The starting design was a 124-residue nanobody, and its target was a polymerase beta nucleotidyltransferase domain-containing protein from Cyanophyceae, possibly a single domain of it.

Target sequence: MQDKILTIAELRELSLQLLKKIPYLKMLVLFGSRATGNTNANSDWDFAVLCDEEKYNLYVQDHPLALFAIPGILGEIFKINSDNIDIIELNHCSELIAHFVARDGKVLYENQADEFEKFK

Starting nanobody: QVQLQESGGGLVQAGDSLRLSCAASGRTISGFDMGWFRQAPGKEREFVAGINSRGNRTHYADFVKGRFTISRDNVKNTVYLQMNSLKPEDTAVYYCAAERWDYRSGTVEPESYWGQGTQVTVSS

Here is the predicted structure of the unmutated complex.
């Protein structure tokens, strides 16, 4: 019913599993109320993902609905209710959303250490 | 095993509407994410629309521009694609797909099934 409250450090540690489960993932960022601390146990989890488009396009040939799996994958890894997870894909988001992610986001996973700095 | 059979395709004129159906058999679709894809001659298969297993999340390709609506009826074990304001560029074979993920096992290898496709041809 209520999602577990996790620190950013705990989320980062759990995010080490992501490459095995989402092999096309370049970056995962937490944003919104849970990143800023204005949250309660029932608040949504706002995650932004950046995907390697070439790897994603190959991956979906065998897994055509892969994007629908991401909330479930994150819910299992973080032990949170996947119905409360919203995913924004940074490859194709509005400039307004990209601004909020850059301003307020807490990076949880990068495949290379400077992915978030480049995004900004 | 899940068997998917599309129907409802045909030849129509630009501006017309069609409703595609994807009837599933073998197992209920209630645990499956469902989607529609299309492939025109000489082109790669491309995503059109998807709906999650609960039916509360949908996603559409940018080219849809509000013209298509995906829906599901778990009682009839069927997924639909309502296609309005059809354009000649929508001419393709349309495929239904179903995927189920077992998140508890930690696997990234879903159960995936495809239909045989239904032809949609839009003349100008």
């Amino acid at each position: 019913m209520q999602d577990k409250i996790l620190t950013i450090a705990e989320l980062r540690e759990l995010s080490l599993q992501l490459l095995k489960k989402i092999p096309y993932l370049k970056m995962l960022v937490l944003f919104g109320s849970r990143a800023t601390g204005n949250t309660n146990a029932n608040s949504d989890w706002d995650f932004a993902v950046l995907c390697d488009e070439e790897k994603y396009n190959l991956y979906v040939q065998d897994h055509p609905l892969a994007l629908f799996a991401i909330p479930g994958i994150l819910g299992e890894i973080f032990k949170i209710n996947s119905d409360n997870i919203d995913i924004i894909e940074l490859n194709h988001c509005s400039e307004l959303i990209a601004h909020f992610v850059a301003r307020d986001g807490k990076v949880l996973y990068e495949n290379q250490a400077d992915e978030f700095e480049k995004f900004k | 095993q899940v068997q998917l059979q599309e129907s409802g395709g045909g030849l129509v004129q630009a501006g017309d509407s069609l409703r595609l159906s994807c009837a599933a058999s073998g197992r209920t679709i209630s645990g499956f994410d469902m989607g529609w894809f299309r492939q025109a001659p000489g082109k790669e298969r491309e995503f059109v629309a998807g709906i999650n297993s609960r039916g509360n999340r949908t996603h559409y390709a940018d080219f849809v521009k509000g013209r298509f609506t995906i829906s599901r009826d778990n009682v009839k074990n069927t997924v639909y694609l309502q296609m309005n304001s059809l354009k000649p560029e929508d001419t393709a074979v349309y495929y239904c797909a179903a995927e189920r993920w077992d998140y508890r096992s930690g696997t990234v290898e879903p159960e995936s099934y495809w239909g045989q496709g239904t032809q949609v041809t839009v003349s100008s």

All structures and binding outcomes described here came from computation rather than measurement. Residues are numbered sequentially along each chain, without an antibody numbering scheme, and every substitution was in the binder.

The nanobody sat over a largely hydrophobic stretch of the target, from His63 to Glu76. Binder Asp33 in CDR1, His59 in CDR2 and framework residues Phe37 and Trp114 gathered around target Pro64, Leu65 and Phe68. In CDR3, Glu99 hydrogen-bonded to the backbone of target Leu65, while Trp101 and Tyr103 reached target Ala69. To one side, binder Arg54 formed a salt bridge with target Asp83.

The first candidate combined Gly35Ser in CDR1 with Arg57Ala in CDR2, and came out behind the starting design in the prediction. Binder Gly35 had only grazed target Leu65, whereas Arg57 had rested on target Pro71 and hydrogen-bonded to the backbone of Ser82 and Ile85. Alanine cannot replace those bonds, but no reliable pose emerged, so the cause remained open.

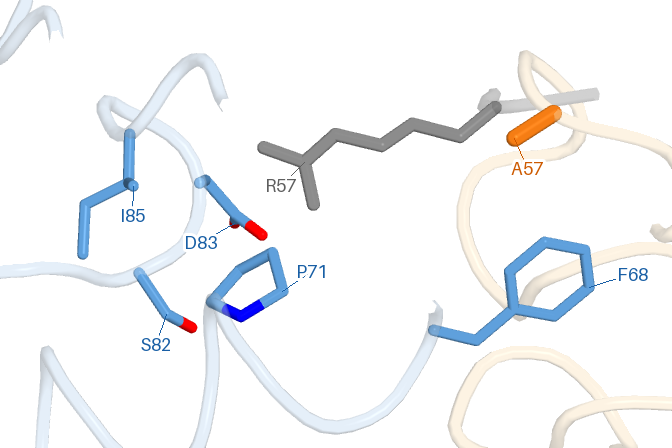
Arg57Ala near target Pro71, Ser82 and Ile85, with the old side chain in gray, the new one in orange and target residues in blue. Only one of the repeated predictions is pictured each time, with dashes for its possible hydrogen bonds; only those that persist from model to model count as bonds in the text.

Tyr103Ile, in CDR3, had a negative predicted effect. The tyrosine had lain along target helix residues Ala69, Gly72, Ile73 and Glu76. The candidate could not be placed with confidence, though a short, branched side chain would plausibly cover that surface less well than a flat ring.

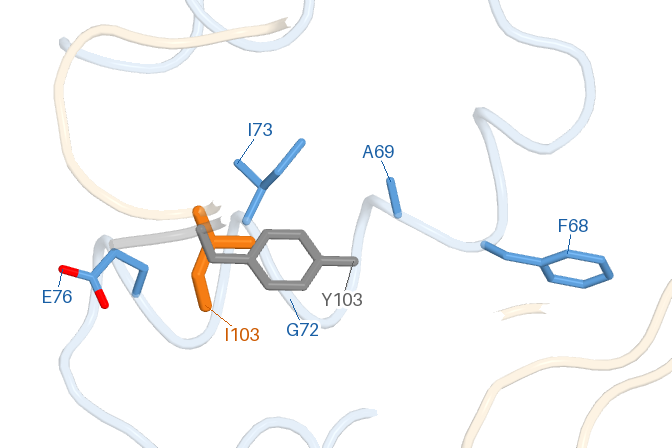
Tyr103Ile beside target Ala69, Gly72, Ile73 and Glu76.

With Ala97Val, at the base of CDR3, computed binding went up. Alanine had scarcely reached target Pro64 and Leu65, and valine packed against both, although binder Phe37 lost contact with Leu65. The added methyl groups probably filled a small hydrophobic gap. This candidate became the current lead.

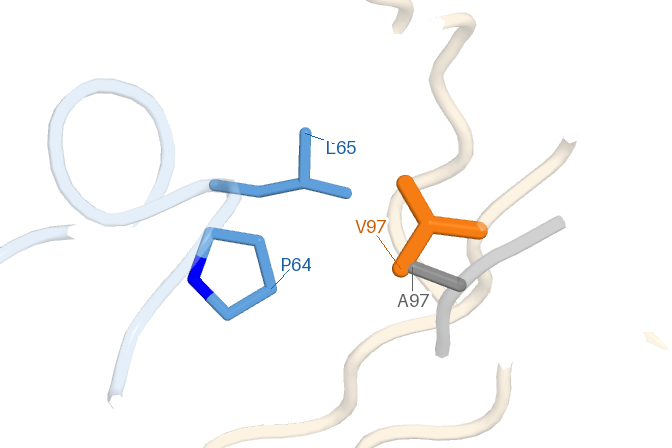
Ala97Val beside target Pro64 and Leu65.

Arg57Trp in CDR2 and Val108Leu in CDR3 together came out ahead in the prediction. Position 57 traded a hydrogen bond to the backbone of target Ile85 for packing against Leu67, Phe68, Pro71 and Ile87, a nonpolar patch suited to a broad indole ring. Leu108 reached target Lys21, where valine had made no consistent contact in the current lead. Either could account for the gain, and both were carried forward.

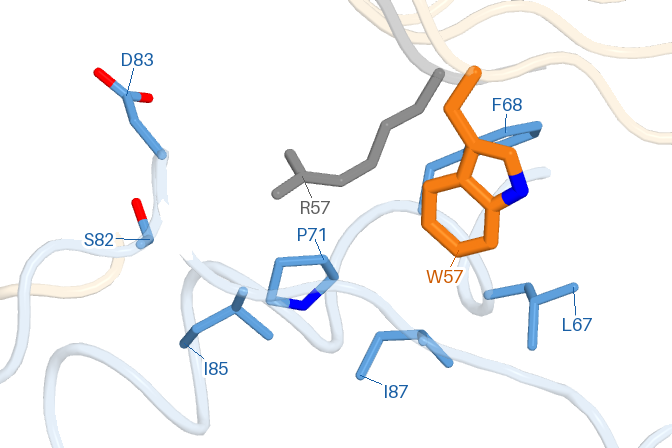
Arg57Trp among target Leu67, Phe68, Pro71, Ile85 and Ile87.

For Asp33Ser in CDR1 with Gly50Trp in CDR2, the predicted effect was strongly negative. Binder Asp33 had packed on target Leu65 and Phe68, and Gly50 had just brushed Phe68. No dependable pose was found. Tryptophan may have been too bulky for the glycine's place, but the serine could also have contributed.

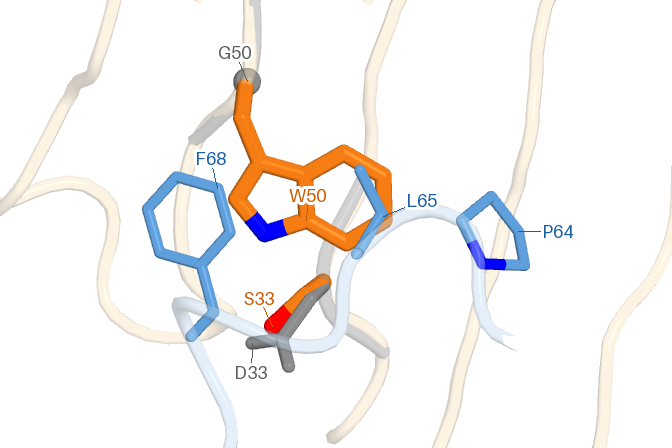
Gly50Trp and Asp33Ser near target Pro64, Leu65 and Phe68, with the candidate laid onto the earlier design's pose.

Computed binding went down with Asp33Glu and the CDR2 substitution Arg54His. Glutamate kept the contacts with target Leu65 and Phe68, but histidine offered target Asp83 only a hydrogen bond in place of a salt bridge. Because histidine is shorter and mostly uncharged, losing that ion pair was a plausible cause. Binder Trp57 also lost target Leu67.

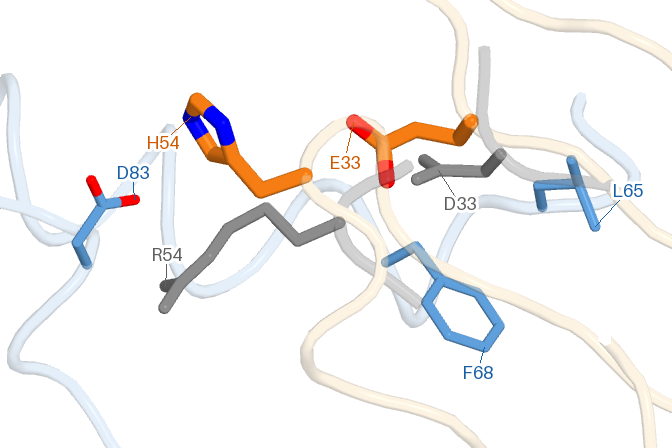
Asp33Glu and Arg54His with target Leu65, Phe68 and Asp83.

Two CDR2 substitutions, Ile51Leu and His59Thr, left computed binding about level. Position 51 remained at the fringe of target Phe68, while the smaller Thr59 kept Phe68 and gave up target Leu67. That contact appeared dispensable in this pairing, and the current lead stayed.

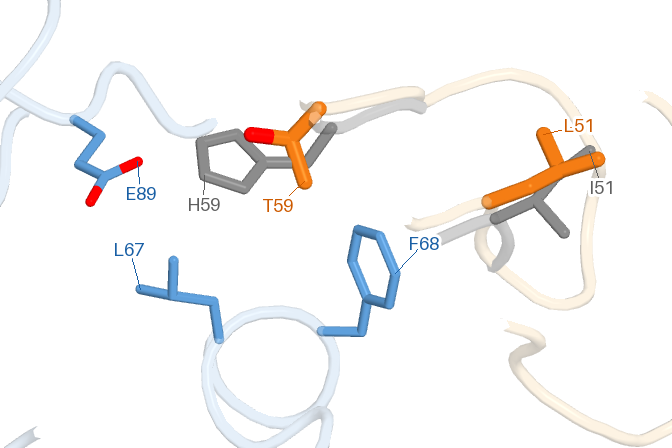
His59Thr and Ile51Leu near target Leu67, Phe68 and Glu89.

Asp33Gln paired with Tyr103Met came out far behind in the prediction. Glutamine preserved the packing on target Leu65 and Phe68. Methionine, however, left target Ala69 and Gly72 and lay on Ile73 and Glu76, while binder Val97 and Ser112 lost target Pro64. A flexible chain may have braced CDR3 less well than the ring, although the glutamine's share was unknown.

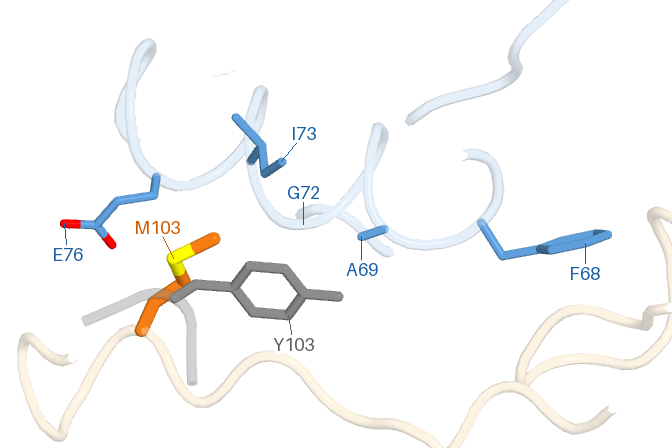
Tyr103Met beside target Ala69, Gly72, Ile73 and Glu76.

The predicted effect of Pro110Glu, in CDR3, was roughly neutral. Glutamate kept proline's packing on target His63 and added a hydrogen bond to it, but binder Glu99, Tyr103 and Leu108 lost target His63, Ala69 and Lys21, respectively. The gains and losses may have cancelled, and the substitution was not kept.

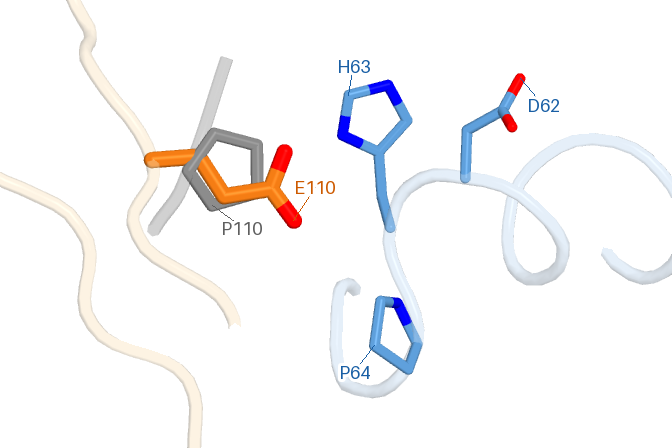
Pro110Glu near target Asp62, His63 and Pro64.

When Gly35Ala was combined with Leu108Ile, computed binding went down. Alanine packed on target Leu65, which glycine had hardly touched, but binder Val97 lost that same residue, as though the two competed for space. Isoleucine, which branches closer to the backbone than leucine, did not hold the contact with target Lys21. Either change could have been responsible.

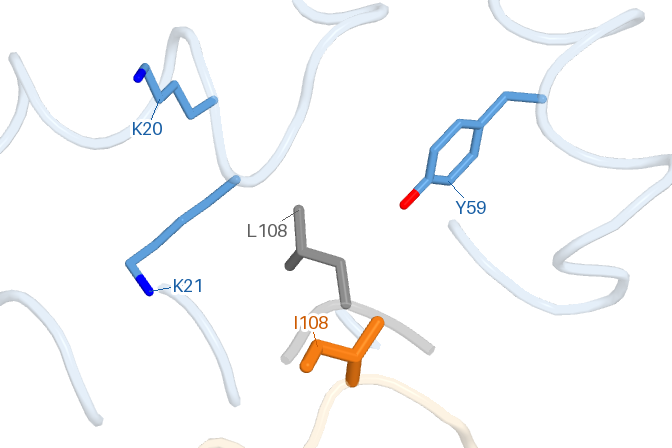
Leu108Ile near target Lys20, Lys21 and Tyr59.

Gly50Pro and Asn52Thr, both in CDR2, had a strongly negative predicted effect. Binder Asn52 had rested against target Phe68, with Gly50 at its edge, and the candidate gave no trustworthy pose. Proline may have distorted the strand. Both replacements of Gly50 fitted a need for glycine there, though neither was tested alone.

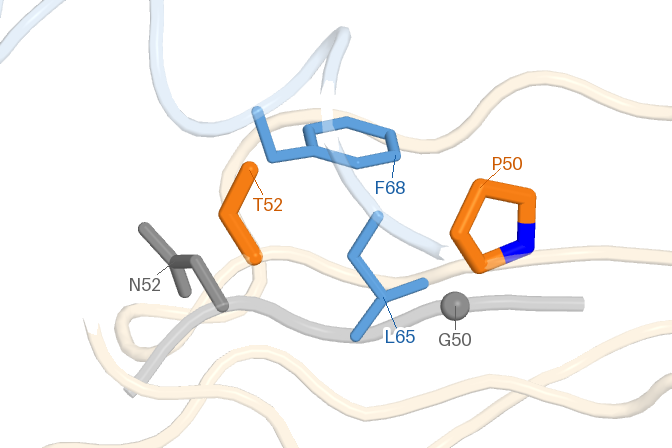
Asn52Thr and Gly50Pro near target Leu65 and Phe68.

Gly35Met on its own came out far behind in the prediction. Methionine packed on target Leu65, but the pose shifted: binder Asp33 lost Leu65, Val97 lost target Pro64, and the salt bridge from Arg54 to target Asp83 broke. Taken with the serine and alanine candidates, this suggested that position 35 had little room for a side chain. A new contact can cost more than it brings if it displaces its neighbours.

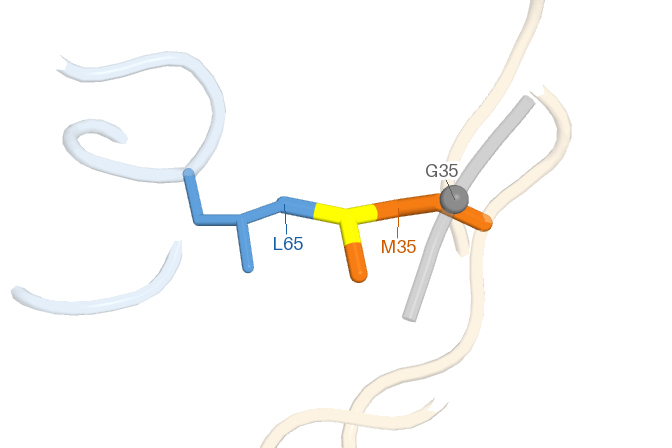
Gly35Met beside target Leu65.

Asp33Leu, together with Ser112Gln in CDR3, had a positive predicted effect. Leucine kept target Leu65 and Phe68 and added Ala69, plausibly sparing the cost of burying a charge against nonpolar residues. Glutamine retained serine's packing on target Pro64 and added a hydrogen bond to the backbone of target Asp62. Elsewhere, binder Phe47 gained target Phe68 as Asn52 lost it, Leu108 gained target Ile73, and Val97 lost Pro64. The pair shared the credit, and this candidate became the current lead.

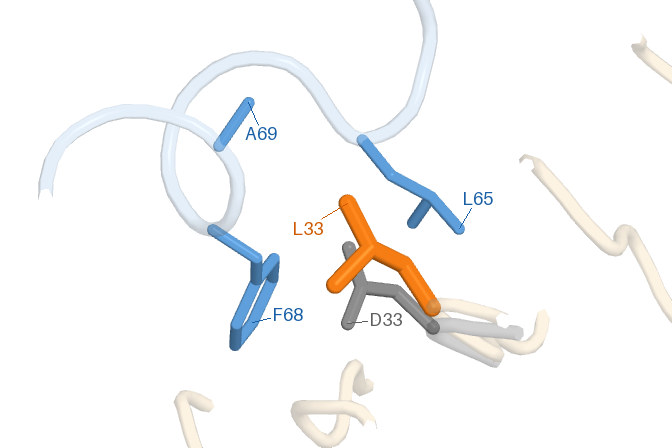
Asp33Leu against target Leu65, Phe68 and Ala69.

Computed binding went down sharply with Gln112Asn. The shorter amide still hydrogen-bonded to the backbone of target Asp62 and packed on Pro64, so its own contacts did not explain the drop. Binder Trp101, however, moved off target His63 and Ala66 and onto Gly72. Keeping the bond with a shorter side chain may have pulled CDR3 out of place.

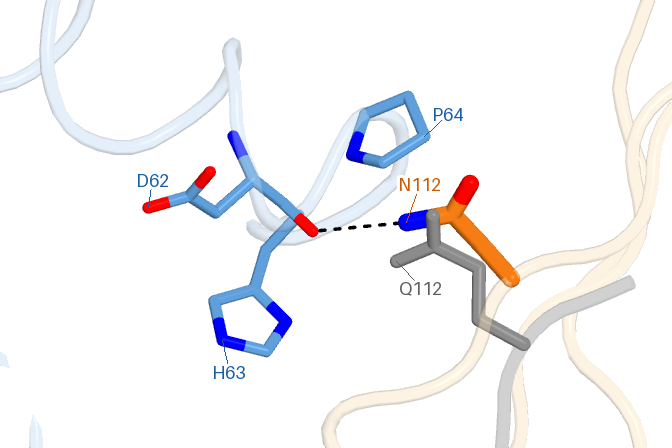
Gln112Asn near target Asp62, His63 and Pro64.

Tyr103Ile, now made on the current lead, came out behind in the prediction. Isoleucine touched target Gly72, Ile73 and Glu76 but no longer Ala69, and binder Leu108 lost target Ile73. The tyrosine ring seemed to provide both coverage of the helix and support for the surrounding loop.

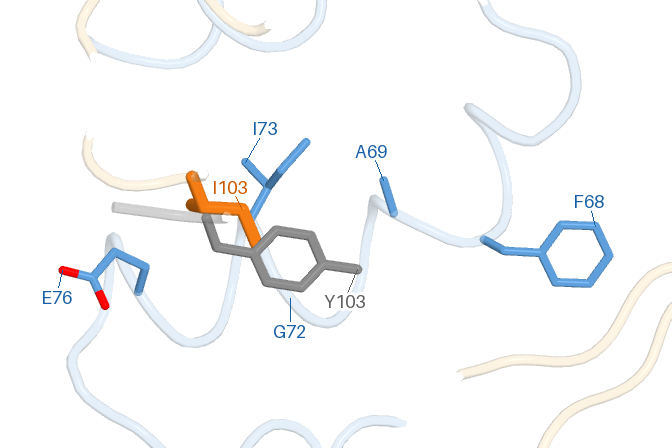
Tyr103Ile with target Ala69, Gly72, Ile73 and Glu76.

For Tyr103Leu, the predicted effect was strongly negative. Leucine held only target Gly72 and Ile73, giving up Ala69, and binder Leu108 again lost Ile73. Hydrophobicity alone appeared insufficient here, although the contacts did not clearly show why leucine fared worse than isoleucine.

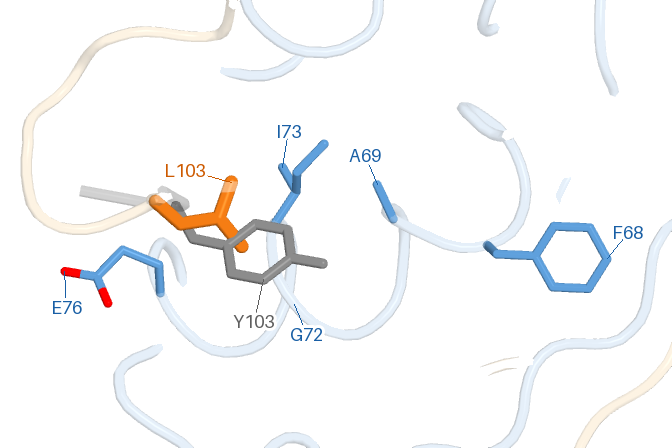
Tyr103Leu with target Ala69, Gly72, Ile73 and Glu76.

With Tyr103Phe and its CDR3 neighbour Arg104Pro, computed binding went down. Phenylalanine preserved the ring's packing on target Ala69, Gly72 and Ile73, but proline nearly abandoned target Glu76, against which arginine had rested. Binder Glu109 also lost its hydrogen bond to target His63. The missing hydroxyl, the lost positive charge or a stiffer loop could each have mattered.

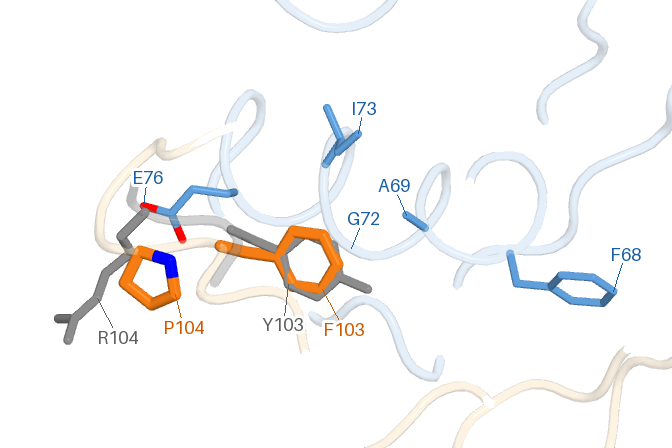
Tyr103Phe and Arg104Pro near target Ala69, Gly72, Ile73 and Glu76.

Leu33Ile combined with Ile51Trp came out behind in the prediction. Isoleucine touched the same target residues as leucine, and tryptophan remained marginal to target Phe68 despite its size. Binder Glu99 and Arg54 lost their hydrogen bonds to the backbone of target Leu65 and Asp83, respectively. This suggested a subtle change in seating that could not be assigned to either substitution.

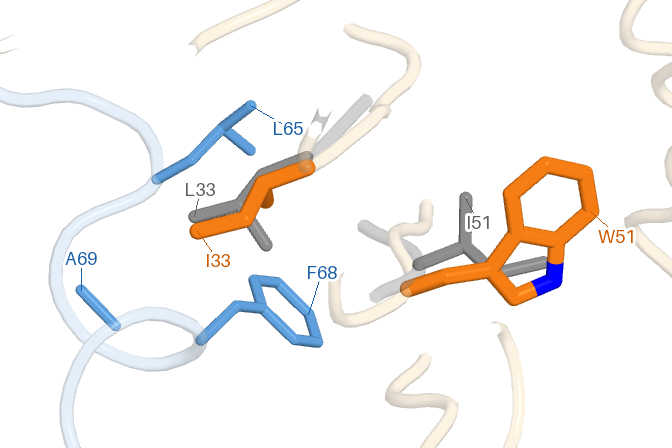
Leu33Ile and Ile51Trp near target Leu65, Phe68 and Ala69.

The best design overall carried Asp33Leu, Arg57Trp, Ala97Val, Val108Leu and Ser112Gln. It came out far ahead of the starting nanobody in the prediction, with a confidently modelled interface.

Final sequence: QVQLQESGGGLVQAGDSLRLSCAASGRTISGFLMGWFRQAPGKEREFVAGINSRGNWTHYADFVKGRFTISRDNVKNTVYLQMNSLKPEDTAVYYCVAERWDYRSGTLEPEQYWGQGTQVTVSS

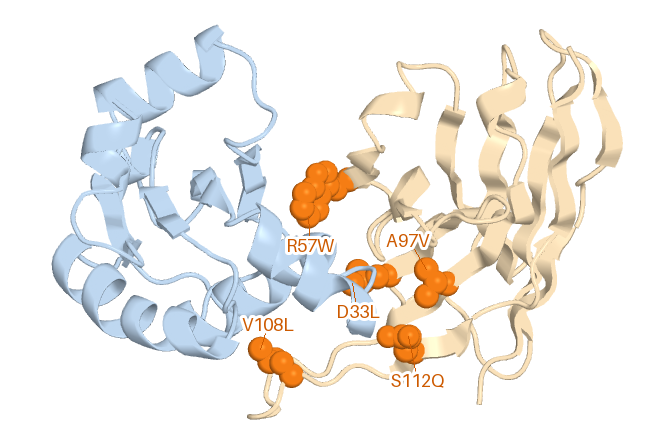
The whole final complex, with the target in pale blue, the binder in pale orange and the side chains that differ from the start as orange spheres.

The predictions favored close nonpolar packing around target Pro64, Leu65, Leu67, Phe68 and Ala69. In the binder, that meant valine at 97 and, from paired substitutions, leucine at 33, tryptophan at 57 and leucine at 108, the last reaching target Lys21 and Ile73. Tyrosine at 103, lying along the target helix, was preferred to every replacement tried. Polar contacts framed this core in the best design: binder Arg54 paired with target Asp83, Glu99 bonded to the backbone of target Leu65, and glutamine at 112, strongly favored over asparagine, reached the backbone of target Asp62.

Binder positions 59 and 110 appeared more tolerant. The predictions argued against aliphatic side chains at 103, against shortening 112 to asparagine, and against replacing Gly35 or, less certainly, Gly50 and Arg54. Extra bulk was favored where it seemed to fill open hydrophobic space while leaving the nanobody seated as before.